Tuning an antibody Fv against a bacterial DUF1330 protein

The target is a bacterial DUF1330 domain-containing protein, possibly just one domain of it. Its site is a largely helical patch, approached here by an antibody Fv with a heavy chain (HC) and a light chain (LC). All structures and outcomes are computed rather than measured, with each effect judged by comparing predicted interfaces.

Target sequence: MASAYIVFVRERSVDGDALAHYSALVPPTFAGRNVNFHVAYGRQEVLEGPKADGVVVLEFESWDEARRWYDSPEYQAAIPVRQGGATFRAILVEGTA

Starting Fv: VH: QVQLLESGAELARPGASVKLSCKASGYNFPIYAMQWVRQRPGQGLEWIGAIVPLQGMSRYSQKFKGKATLTADTSSSTASMQLSSLASEDSAVYYCARQDLGYDYWGQGTSVTVSS VL: DIQMTQSPSSLSASLGGKVTITCKANQDIFNLLAWYQHKPGKGPRLLIYYASRLGSGISSRFSGSGSGRDYSFSISNLEPEDAATYYCLQFFSSSYTFGGGTKLEIK

The two are predicted to dock like this:
């Protein structure tokens, strides 16, 4: 079964306190889940396309595990806080293996 | 296992500054927020603020803006709080904590005494 | 900052009994509320999170309920070790707020 990835691209930050709050709410939502961070706001450069000021890449065991996390009550409660802090794109993709 | 070890007791004069530290182990320190809470003698718990070490993003209660400054050093897994312009009402026990869904981890507390 | 009004400020109860403590927020906090136990000389201990979910390793004698602005916390079958001060904490806003605390004595 192929791994799945969720890519978060932060496009425009508007409220630093909300982003800090969101960043505090999210890691606990991974409790009991096998989630790997491949990218977490590391050094970045936009080579083409729209501005982005932060990127996170998460790996899950499968598409269904990624969906279960995203749809979890705990993560869903954090989404309004995230949206108050910045504009994001969140894209779920299937891995090649 | 998660452990939070706070620095030792502080005795300070009014107007001075102190820096409290909280050394973390047993978890991925950069991505979890570290919270700071105090309890003055005979008073309830007060939330001071929190920092997410990975980006150095910090938040403060309005009461502690200008009083507390939170920092984190990811290479040593240490969160720190500087308290400035100390006054007698800042005498308290100060806790660091990592709050989690269904779990919590607290330091042992650091006593700060401000006296003339 | 969101105001949390916790009631009562103190209470006394018998072993084996049940107590209920309330917290009221001055705005909706959408169940982003936790309950803590604090004993002198120790760090606080999480009991309930997301208003009603039991913390890891916490006895089911502890429970929480509520929604919107109004939240309740209960301890059933009281034991001597339950003597402590209990606090609610809202974490809906970016600036968290504790309730004023409830000191529970077991007689």
């Amino acid at each position: 079964m192929a791994s799945a990835y969720i890519v978060f691209v932060r496009e425009r930050s508007v409220d630093g306190d909300a982003l800090a709050h969101y960043s505090a709410l999210v890691p606990p939502t991974f409790a009991g889940r096998n989630v790997n961070f491949h990218v977490a706001y590391g050094r970045q450069e936009v080579l083409e396309g729209p501005k982005a000021d932060g990127v996170v890449v998460l790996e899950f065991e499968s598409w269904d595990e990624a969906r279960r996390w995203y749809d979890s009550p705990e993560y869903q409660a954090a989404i309004p806080v995230r949206q108050g802090g910045a504009t994001f794109r969140a894209i779920l993709v299937e891995g090649t293996a | 296992q998660v452990q939070l070890l706070e620095s030792g007791a502080e005795l300070a004069r009014p107007g001075a500054s102190v820096k409290l530290s909280c050394k973390a182990s047993g978890y991925n320190f950069p991505i979890y927020a570290m919270q700071w809470v105090r309890q003055r003698p005979g008073q309830g718990l007060e939330w001071i603020g929190a920092i997410v070490p990975l980006q150095g993003m910090s938040r403060y209660s309005q009461k502690f803006k200008g009083k507390a400054t939170l920092t984190a050093d990811t290479s040593s897994s240490t969160a720190s709080m500087q308290l400035s312009s100390l006054a007698s009402e800042d005498s308290a026990v100060y806790y660091c904590a990592r709050q989690d869904l269904g779990y919590d981890y607290w330091g042992q507390g650091t006593s700060v005494t401000v006296s003339s | 900052d969101i105001q949390m009004t916790q009631s009562p400020s103190s209470l006394s109860a018998s072993l084996g009994g049940k107590v209920t403590i309330t917290c009221k927020a001055n705005q909706d906090i959408f169940n982003l509320l936790a309950w803590y136990q604090h004993k002198p000389g120790k760090g606080p201990r999480l009991l309930i999170y997301y208003a009603s979910r039991l913390g890891s390793g916490i006895s089911s004698r502890f429970s929480g309920s509520g929604s919107g602005r109004d939240y309740s916390f209960s301890i059933s079958n009281l034991e001597p070790e339950d003597a402590a001060t209990y606090y609610c904490l809202q974490f809906f806003s970016s600036s968290y707020t504790f309730g004023g605390g409830t000191k529970l004595e077991i007689k």

Numbering runs sequentially along each chain, not by an antibody scheme. Each round modifies the baseline, meaning the best design so far.

Round 1 makes the replacement LC F92W in CDR-L3, where the phenylalanine only grazes target His21. Applied to this binder, it is predicted to be beneficial for binding. The tryptophan packs against target Pro80 and Val81, and HC Gln99 picks up target Ala24. The larger ring probably reaches a nonpolar patch that phenylalanine falls short of. LC Trp92 joins the baseline.

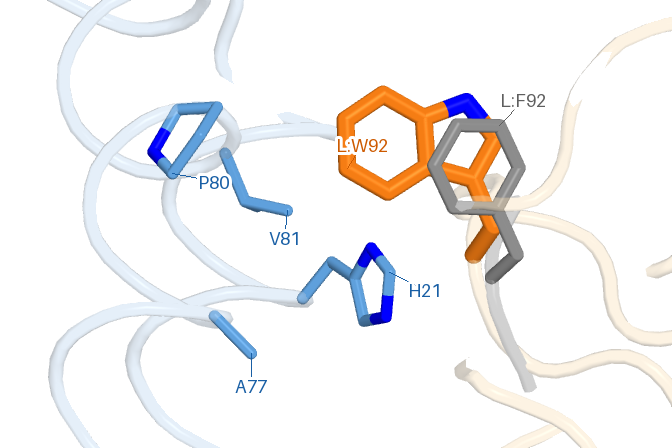
LC F92W with target His21, Ala77, Pro80 and Val81, showing the old side chain in gray, the new one in orange and the target's residues in blue. Only one of the repeated predictions is pictured each time, with dashes for its possible hydrogen bonds; the text follows the consensus of the predictions, so the two can differ.

Round 2 tries LC L32V in CDR-L1, where leucine lightly touches target Leu25 and Ala77. This binder should bind less avidly than the baseline. Valine makes no consistent contact, presumably because it is too short, so leucine stays.

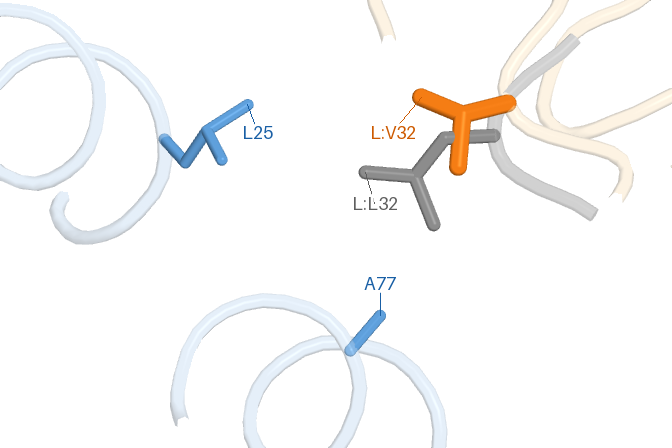
LC L32V with target Leu25 and Ala77.

Round 3 combines HC M57F, HC Q99W and LC R53F. HC Met57 packs against target Ala20 and HC Gln99 against Ala24, while LC Arg53 rests on Pro73 and forms a salt bridge with Glu74. Honestly, the mutant looks like a step backward in the prediction. HC Phe57 keeps Ala20 and adds Ser23, but HC Trp99 only brushes Pro28 and LC Phe53 loses touch with the target. The lost contacts may outweigh the gain, though no single replacement can be blamed.

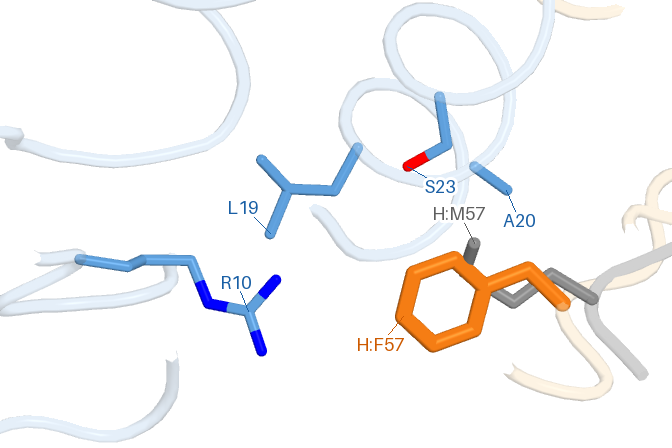
HC M57F with target Arg10, Leu19, Ala20 and Ser23.

Round 4 brings HC M57D, HC L101F, LC F30I and LC F91Q. HC Met57 sits on target Ala20, and HC Leu101 on Pro28 and Glu74. LC Phe30 has no regular partner, while LC Phe91 packs against Leu25 and hydrogen-bonds to His21 through the backbone. The set is predicted to be strongly detrimental to binding. HC Asp57 hardly reaches Ala20, LC Gln91 merely grazes His21, and LC Ile30 remains out of contact. HC Phe101 packs on Leu25 and Glu74, and LC Leu32 gains Ala77. Putting polar groups where two nonpolar side chains packed is a plausible cause.

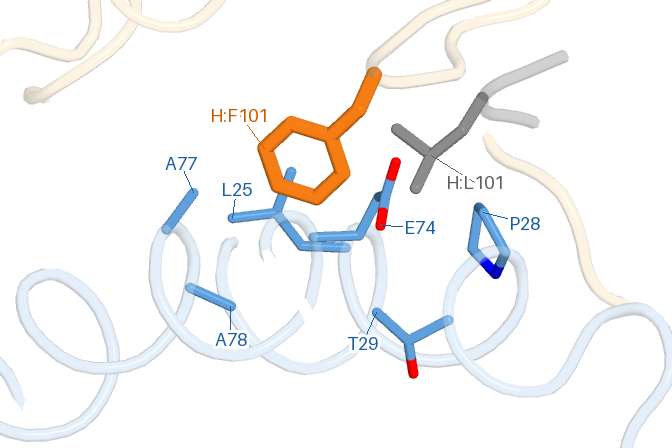
HC L101F with target Leu25, Pro28, Thr29, Glu74, Ala77 and Ala78.

Round 5 tests HC D100P in CDR-H3, where aspartate skims target Pro28. The variant should bind less avidly than the baseline. Proline skims the same residue, but LC Trp92 loses its packing on target Val81. A stiffer loop may shift how the whole Fv sits.

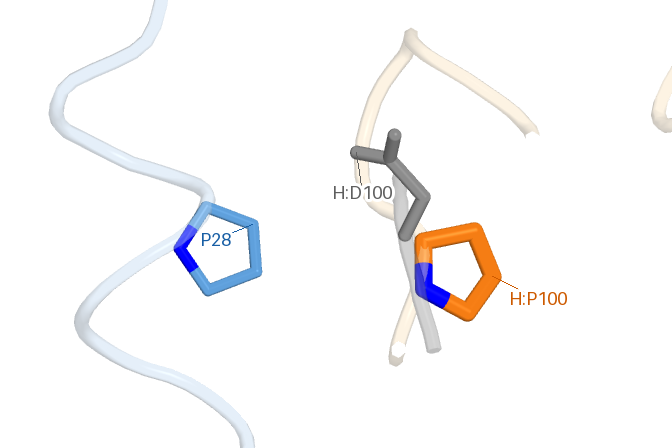
HC D100P with target Pro28.

Round 6 makes HC I31D, HC L101I and LC Y96L. The old residues pack against target Pro27, Pro28 plus Glu74, and His21, respectively. Frankly, the prediction looks like a big step backward. The model finds no reliable placement for this Fv, so there are no new contacts to read. Disturbing three packing points at once may be too much.

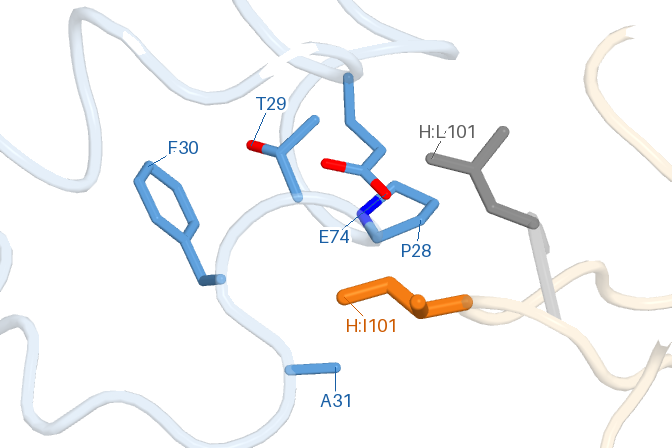
HC L101I, with the variant laid onto the earlier design's pose, near target Pro28, Thr29, Phe30, Ala31 and Glu74.

Round 7 tries HC A33S in CDR-H1, where alanine packs against target Ala24. This replacement is predicted to be detrimental to binding. Serine keeps that contact, but HC Ile31 loses target Pro27 and HC Gln99 loses Ala24. A hydroxyl probably fits poorly between two closely facing nonpolar surfaces.

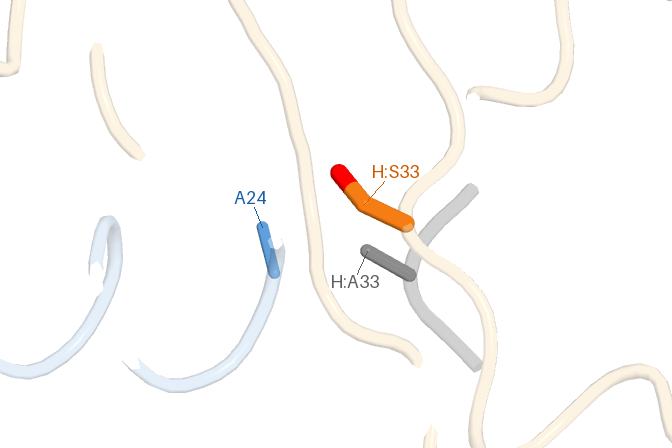
HC A33S with target Ala24.

Round 8 tests LC Y96N in CDR-L3, where tyrosine lies against target His21. The resulting binder is expected to bind less avidly than the baseline. Asparagine scarcely touches the histidine. HC Arg59 gains a hydrogen bond to it, but LC Tyr50 loses target Ala77 and LC Arg53 loses Pro73. A small amide apparently cannot stand in for the broad ring.

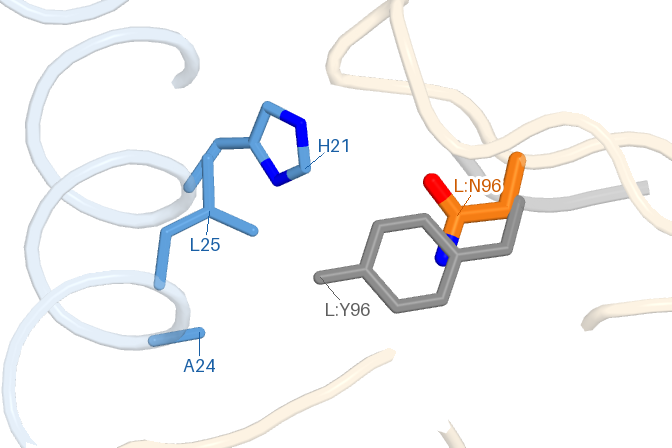
LC Y96N with target His21, Ala24 and Leu25.

Round 9 combines HC Q55N, R59Y, Q99W and L101G. In CDR-H2, Gln55 packs on target Tyr41, and Arg59 on Asp17, Ala20 and His21. In CDR-H3, Gln99 meets target Ala24, and Leu101 meets Pro28 and Glu74. Honestly, this mutant looks like an improvement in the model.

HC Tyr59 covers target Ala20, His21 and Ala24. The others touch only lightly: HC Asn55 at Ser23 and Tyr41, HC Trp99 at Leu25 and Pro28, and HC Gly101 at Pro28 and Ala31. Framework HC Lys65 gains a salt bridge with target Asp17 and LC Arg53 adds packing on Glu74, while HC Ile31 loses Pro27. A flat ring may suit the alanine-rich helix face, and glycine may make room for tryptophan, but this round cannot divide the credit. All four enter the baseline.

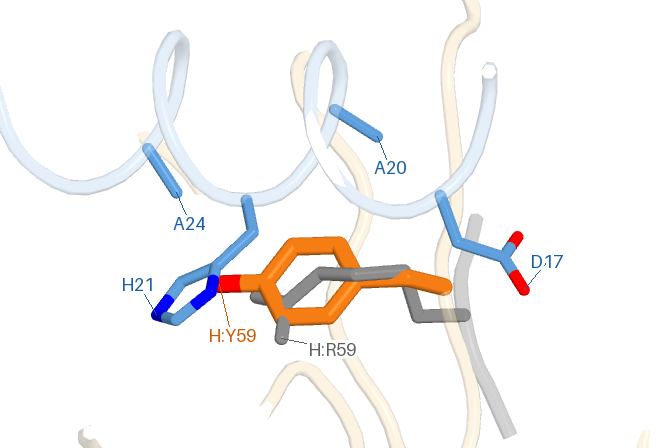
HC R59Y with target Asp17, Ala20, His21 and Ala24.

Round 10 makes LC S93P, at a serine that just brushes target His21. It is predicted to be highly detrimental to binding. No dependable bound arrangement emerges. Proline restricts the backbone and removes its NH, which could distort the stretch of CDR-L3 carrying Phe91, Trp92 and Ser94.

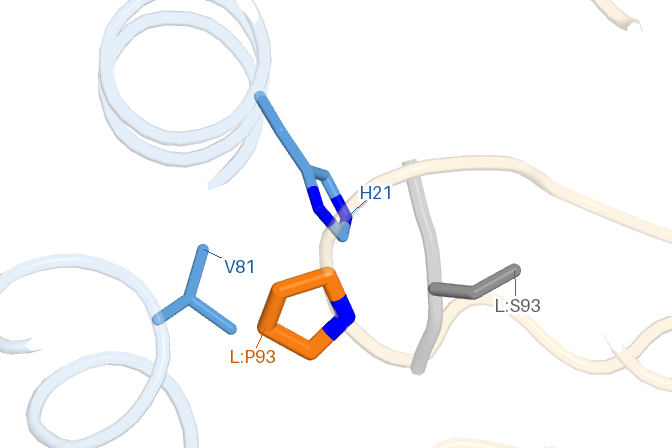
LC S93P, with the variant laid onto the earlier design's pose, near target His21 and Val81.

Round 11 tries LC R53F alone. This CDR-L2 arginine packs against target Pro73 and Glu74 and pairs with the latter's charge. The variant should bind about as avidly as the baseline. Phenylalanine keeps both packing contacts, which suggests that the salt bridge adds little or that the ring makes up for it. Arginine stays in the baseline.

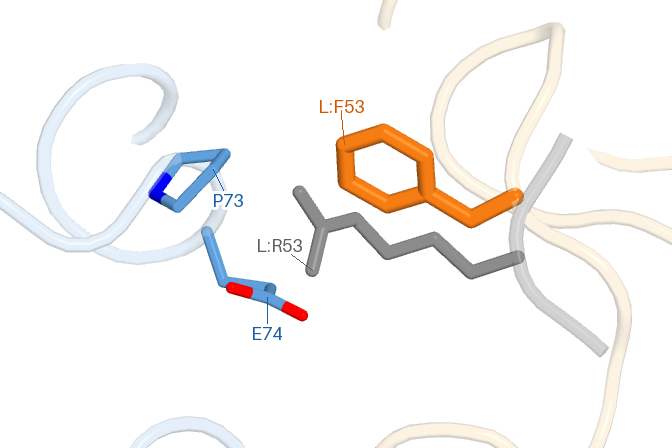
LC R53F with target Pro73 and Glu74.

Round 12 brings HC N55T, HC D100H, LC R53N and LC F91I. HC Asn55 grazes target Ser23 and Tyr41, and HC Asp100 grazes Pro28 and Ala31. LC Arg53 holds Pro73 and Glu74, and LC Phe91 engages His21 and Leu25. As modelled, the mutant looks like a major step backward. HC Thr55 and LC Asn53 make no lasting contact, and HC His100 only skims Pro28. LC Ile91 keeps the backbone hydrogen bond but loses Leu25. The two smaller LC side chains probably leave too much surface uncovered, though neither is tested alone.

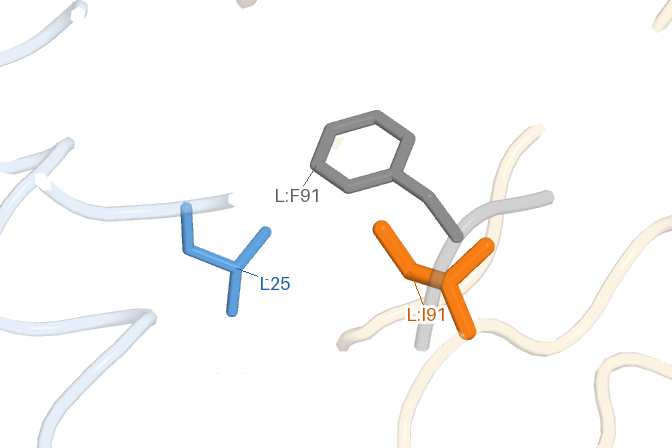
LC F91I with target Leu25.

Round 13 combines HC Y32L, HC L54I and LC Y96H. HC Tyr32 packs on target Pro27 and Pro28, HC Leu54 brushes Ala40, and LC Tyr96 both packs against and hydrogen-bonds to His21. Together these are predicted to be detrimental to binding. HC Leu32 keeps only Pro28, HC Ile54 falls out of contact, and LC His96 keeps the hydrogen bond without the packing. HC Tyr59 gains target Asp17 and HC Trp99 settles on Leu25, while HC Ile31 loses Phe37. Reduced packing on His21 would echo round 8, though it remains only a suspect.

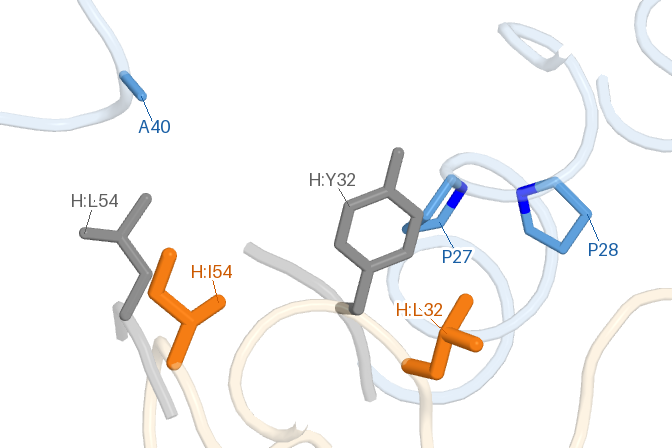
HC Y32L and HC L54I with target Pro27, Pro28 and Ala40.

Round 14 makes HC Y32L, LC F30L and LC R53F. HC Tyr32 lies on target Pro27 and Pro28, LC Phe30 has no stable contact, and LC Arg53 has its packing on Pro73 and Glu74 plus the salt bridge. This binder should bind more avidly than the baseline. HC Leu32 packs on Pro28, LC Phe53 covers Pro73 and Glu74, and LC Leu30 stays clear of the target. HC Trp99 again firms up against Leu25, and HC Ile31 loses Phe37. Since LC R53F alone is a predicted tie, the gain likely involves the other replacements or their combination, though the contacts don't fully explain it. All three are carried forward.

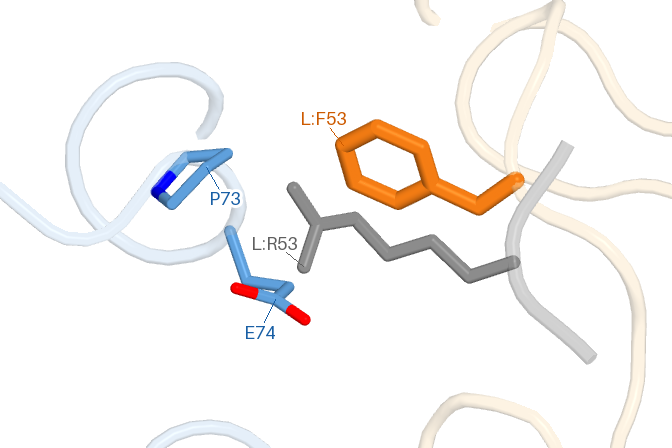
LC R53F with target Pro73 and Glu74.

Round 15 tests HC Y59R, restoring the starting residue where tyrosine spans target Ala20, His21 and Ala24. Honestly, the mutant looks like a large step backward in the prediction. Arginine keeps Ala20 and His21 but misses Ala24. HC Ile31 regains target Pro27, yet HC Val52 loses Ser23, HC Met57 loses Leu19, and the bridge from HC Lys65 to Asp17 breaks. This single replacement shows that tyrosine matters in this background, probably by seating CDR-H2 along the helix.

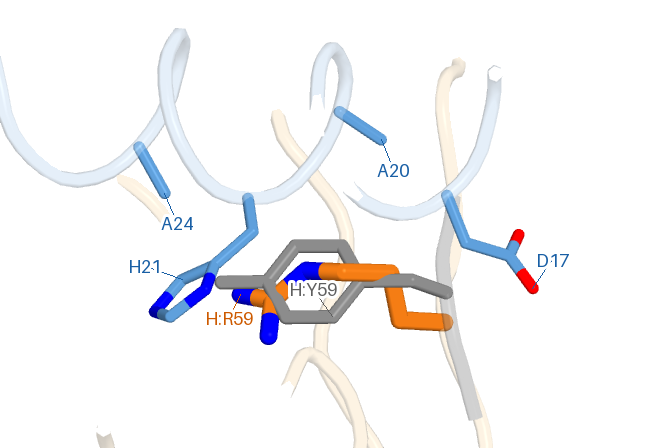
HC Y59R with target Asp17, Ala20, His21 and Ala24.

Round 16 combines HC L32V, HC N55Q, HC M57W and LC W92Y. HC Leu32 packs on target Pro28, HC Asn55 grazes Ser23, HC Met57 covers Leu19 and Ala20, and LC Trp92 covers Pro80 and Val81. The set is predicted to be detrimental to binding. HC Trp57 packs on Ala20, Ser23 and Tyr41 but gives up Leu19. The rest make glancing contacts: HC Val32 with Pro27, HC Gln55 with Ala40 and Tyr41, and LC Tyr92 with His21 and Val81. Losing firm packing on Pro28, Pro80 and Val81 may be the cost.

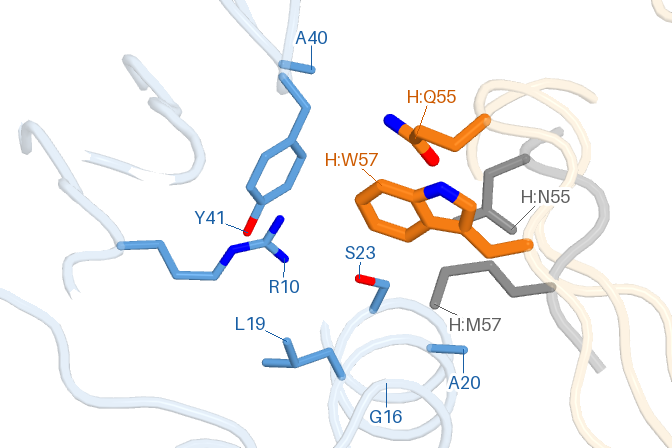
HC M57W and HC N55Q with target Arg10, Gly16, Leu19, Ala20, Ser23, Ala40 and Tyr41.

Round 17 tries LC F91Y, where phenylalanine packs against target Leu25 and makes the backbone hydrogen bond to His21. The variant should bind less avidly than the baseline. Tyrosine preserves both contacts, so they don't explain the drop. Its hydroxyl may be partly buried without a partner.

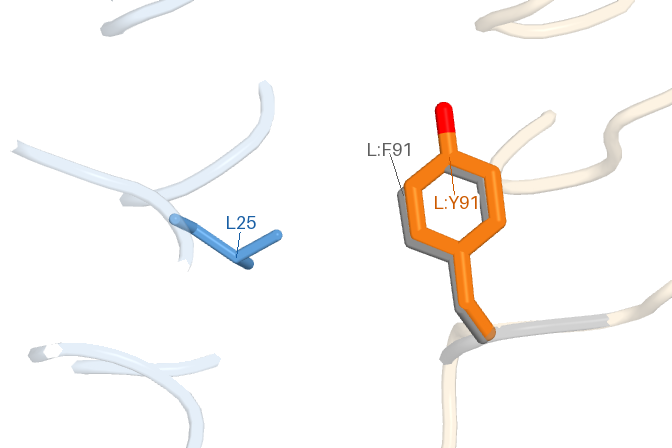
LC F91Y with target Leu25.

The best design overall is the one from round 14, carrying HC Y32L, Q55N, R59Y, Q99W and L101G, with LC F30L, R53F and F92W. It is predicted to bind far better than the starting Fv, and its interface is modelled with confidence.

Final Fv: VH: QVQLLESGAELARPGASVKLSCKASGYNFPILAMQWVRQRPGQGLEWIGAIVPLNGMSYYSQKFKGKATLTADTSSSTASMQLSSLASEDSAVYYCARWDGGYDYWGQGTSVTVSS VL: DIQMTQSPSSLSASLGGKVTITCKANQDILNLLAWYQHKPGKGPRLLIYYASFLGSGISSRFSGSGSGRDYSFSISNLEPEDAATYYCLQFWSSSYTFGGGTKLEIK

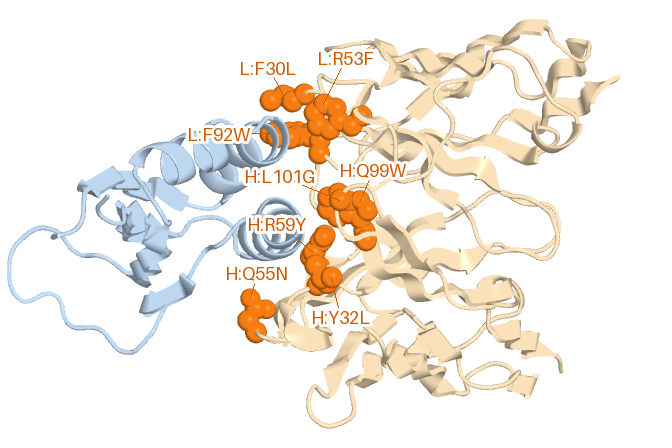
The whole final complex, with the target in pale blue, the binder in pale orange and the side chains that differ from the start as orange spheres.

So what does this target want? The predictions favor mostly aromatic and nonpolar packing across its helices. The best-supported choices are HC Tyr59 over target Ala20, His21 and Ala24, LC Trp92 on Pro80 and Val81, LC Phe91 on Leu25, and LC Tyr96 packing and hydrogen-bonding at His21. They also favor a small nonpolar HC Ala33 opposite Ala24, and leucine's reach at LC position 32, near Ala77.

Other positions complete the modelled interface without being proven individually. HC Val52 and Met57 line the helix from target Leu19 to Ala24, HC Leu32 and Trp99 cover Pro28, and LC Tyr50 packs on Glu74 and Ala77. HC Lys65 supplies a positive charge for target Asp17, which LC Ser94 also touches. At LC position 53, either arginine or phenylalanine serves against Pro73 and Glu74.

The predictions argue against proline at HC position 100 or LC position 93, added hydroxyls at HC position 33 or LC position 91, and smaller side chains at LC positions 32 and 96. Keeping a hydrogen bond to His21 does not appear to be enough when the packing around it is lost.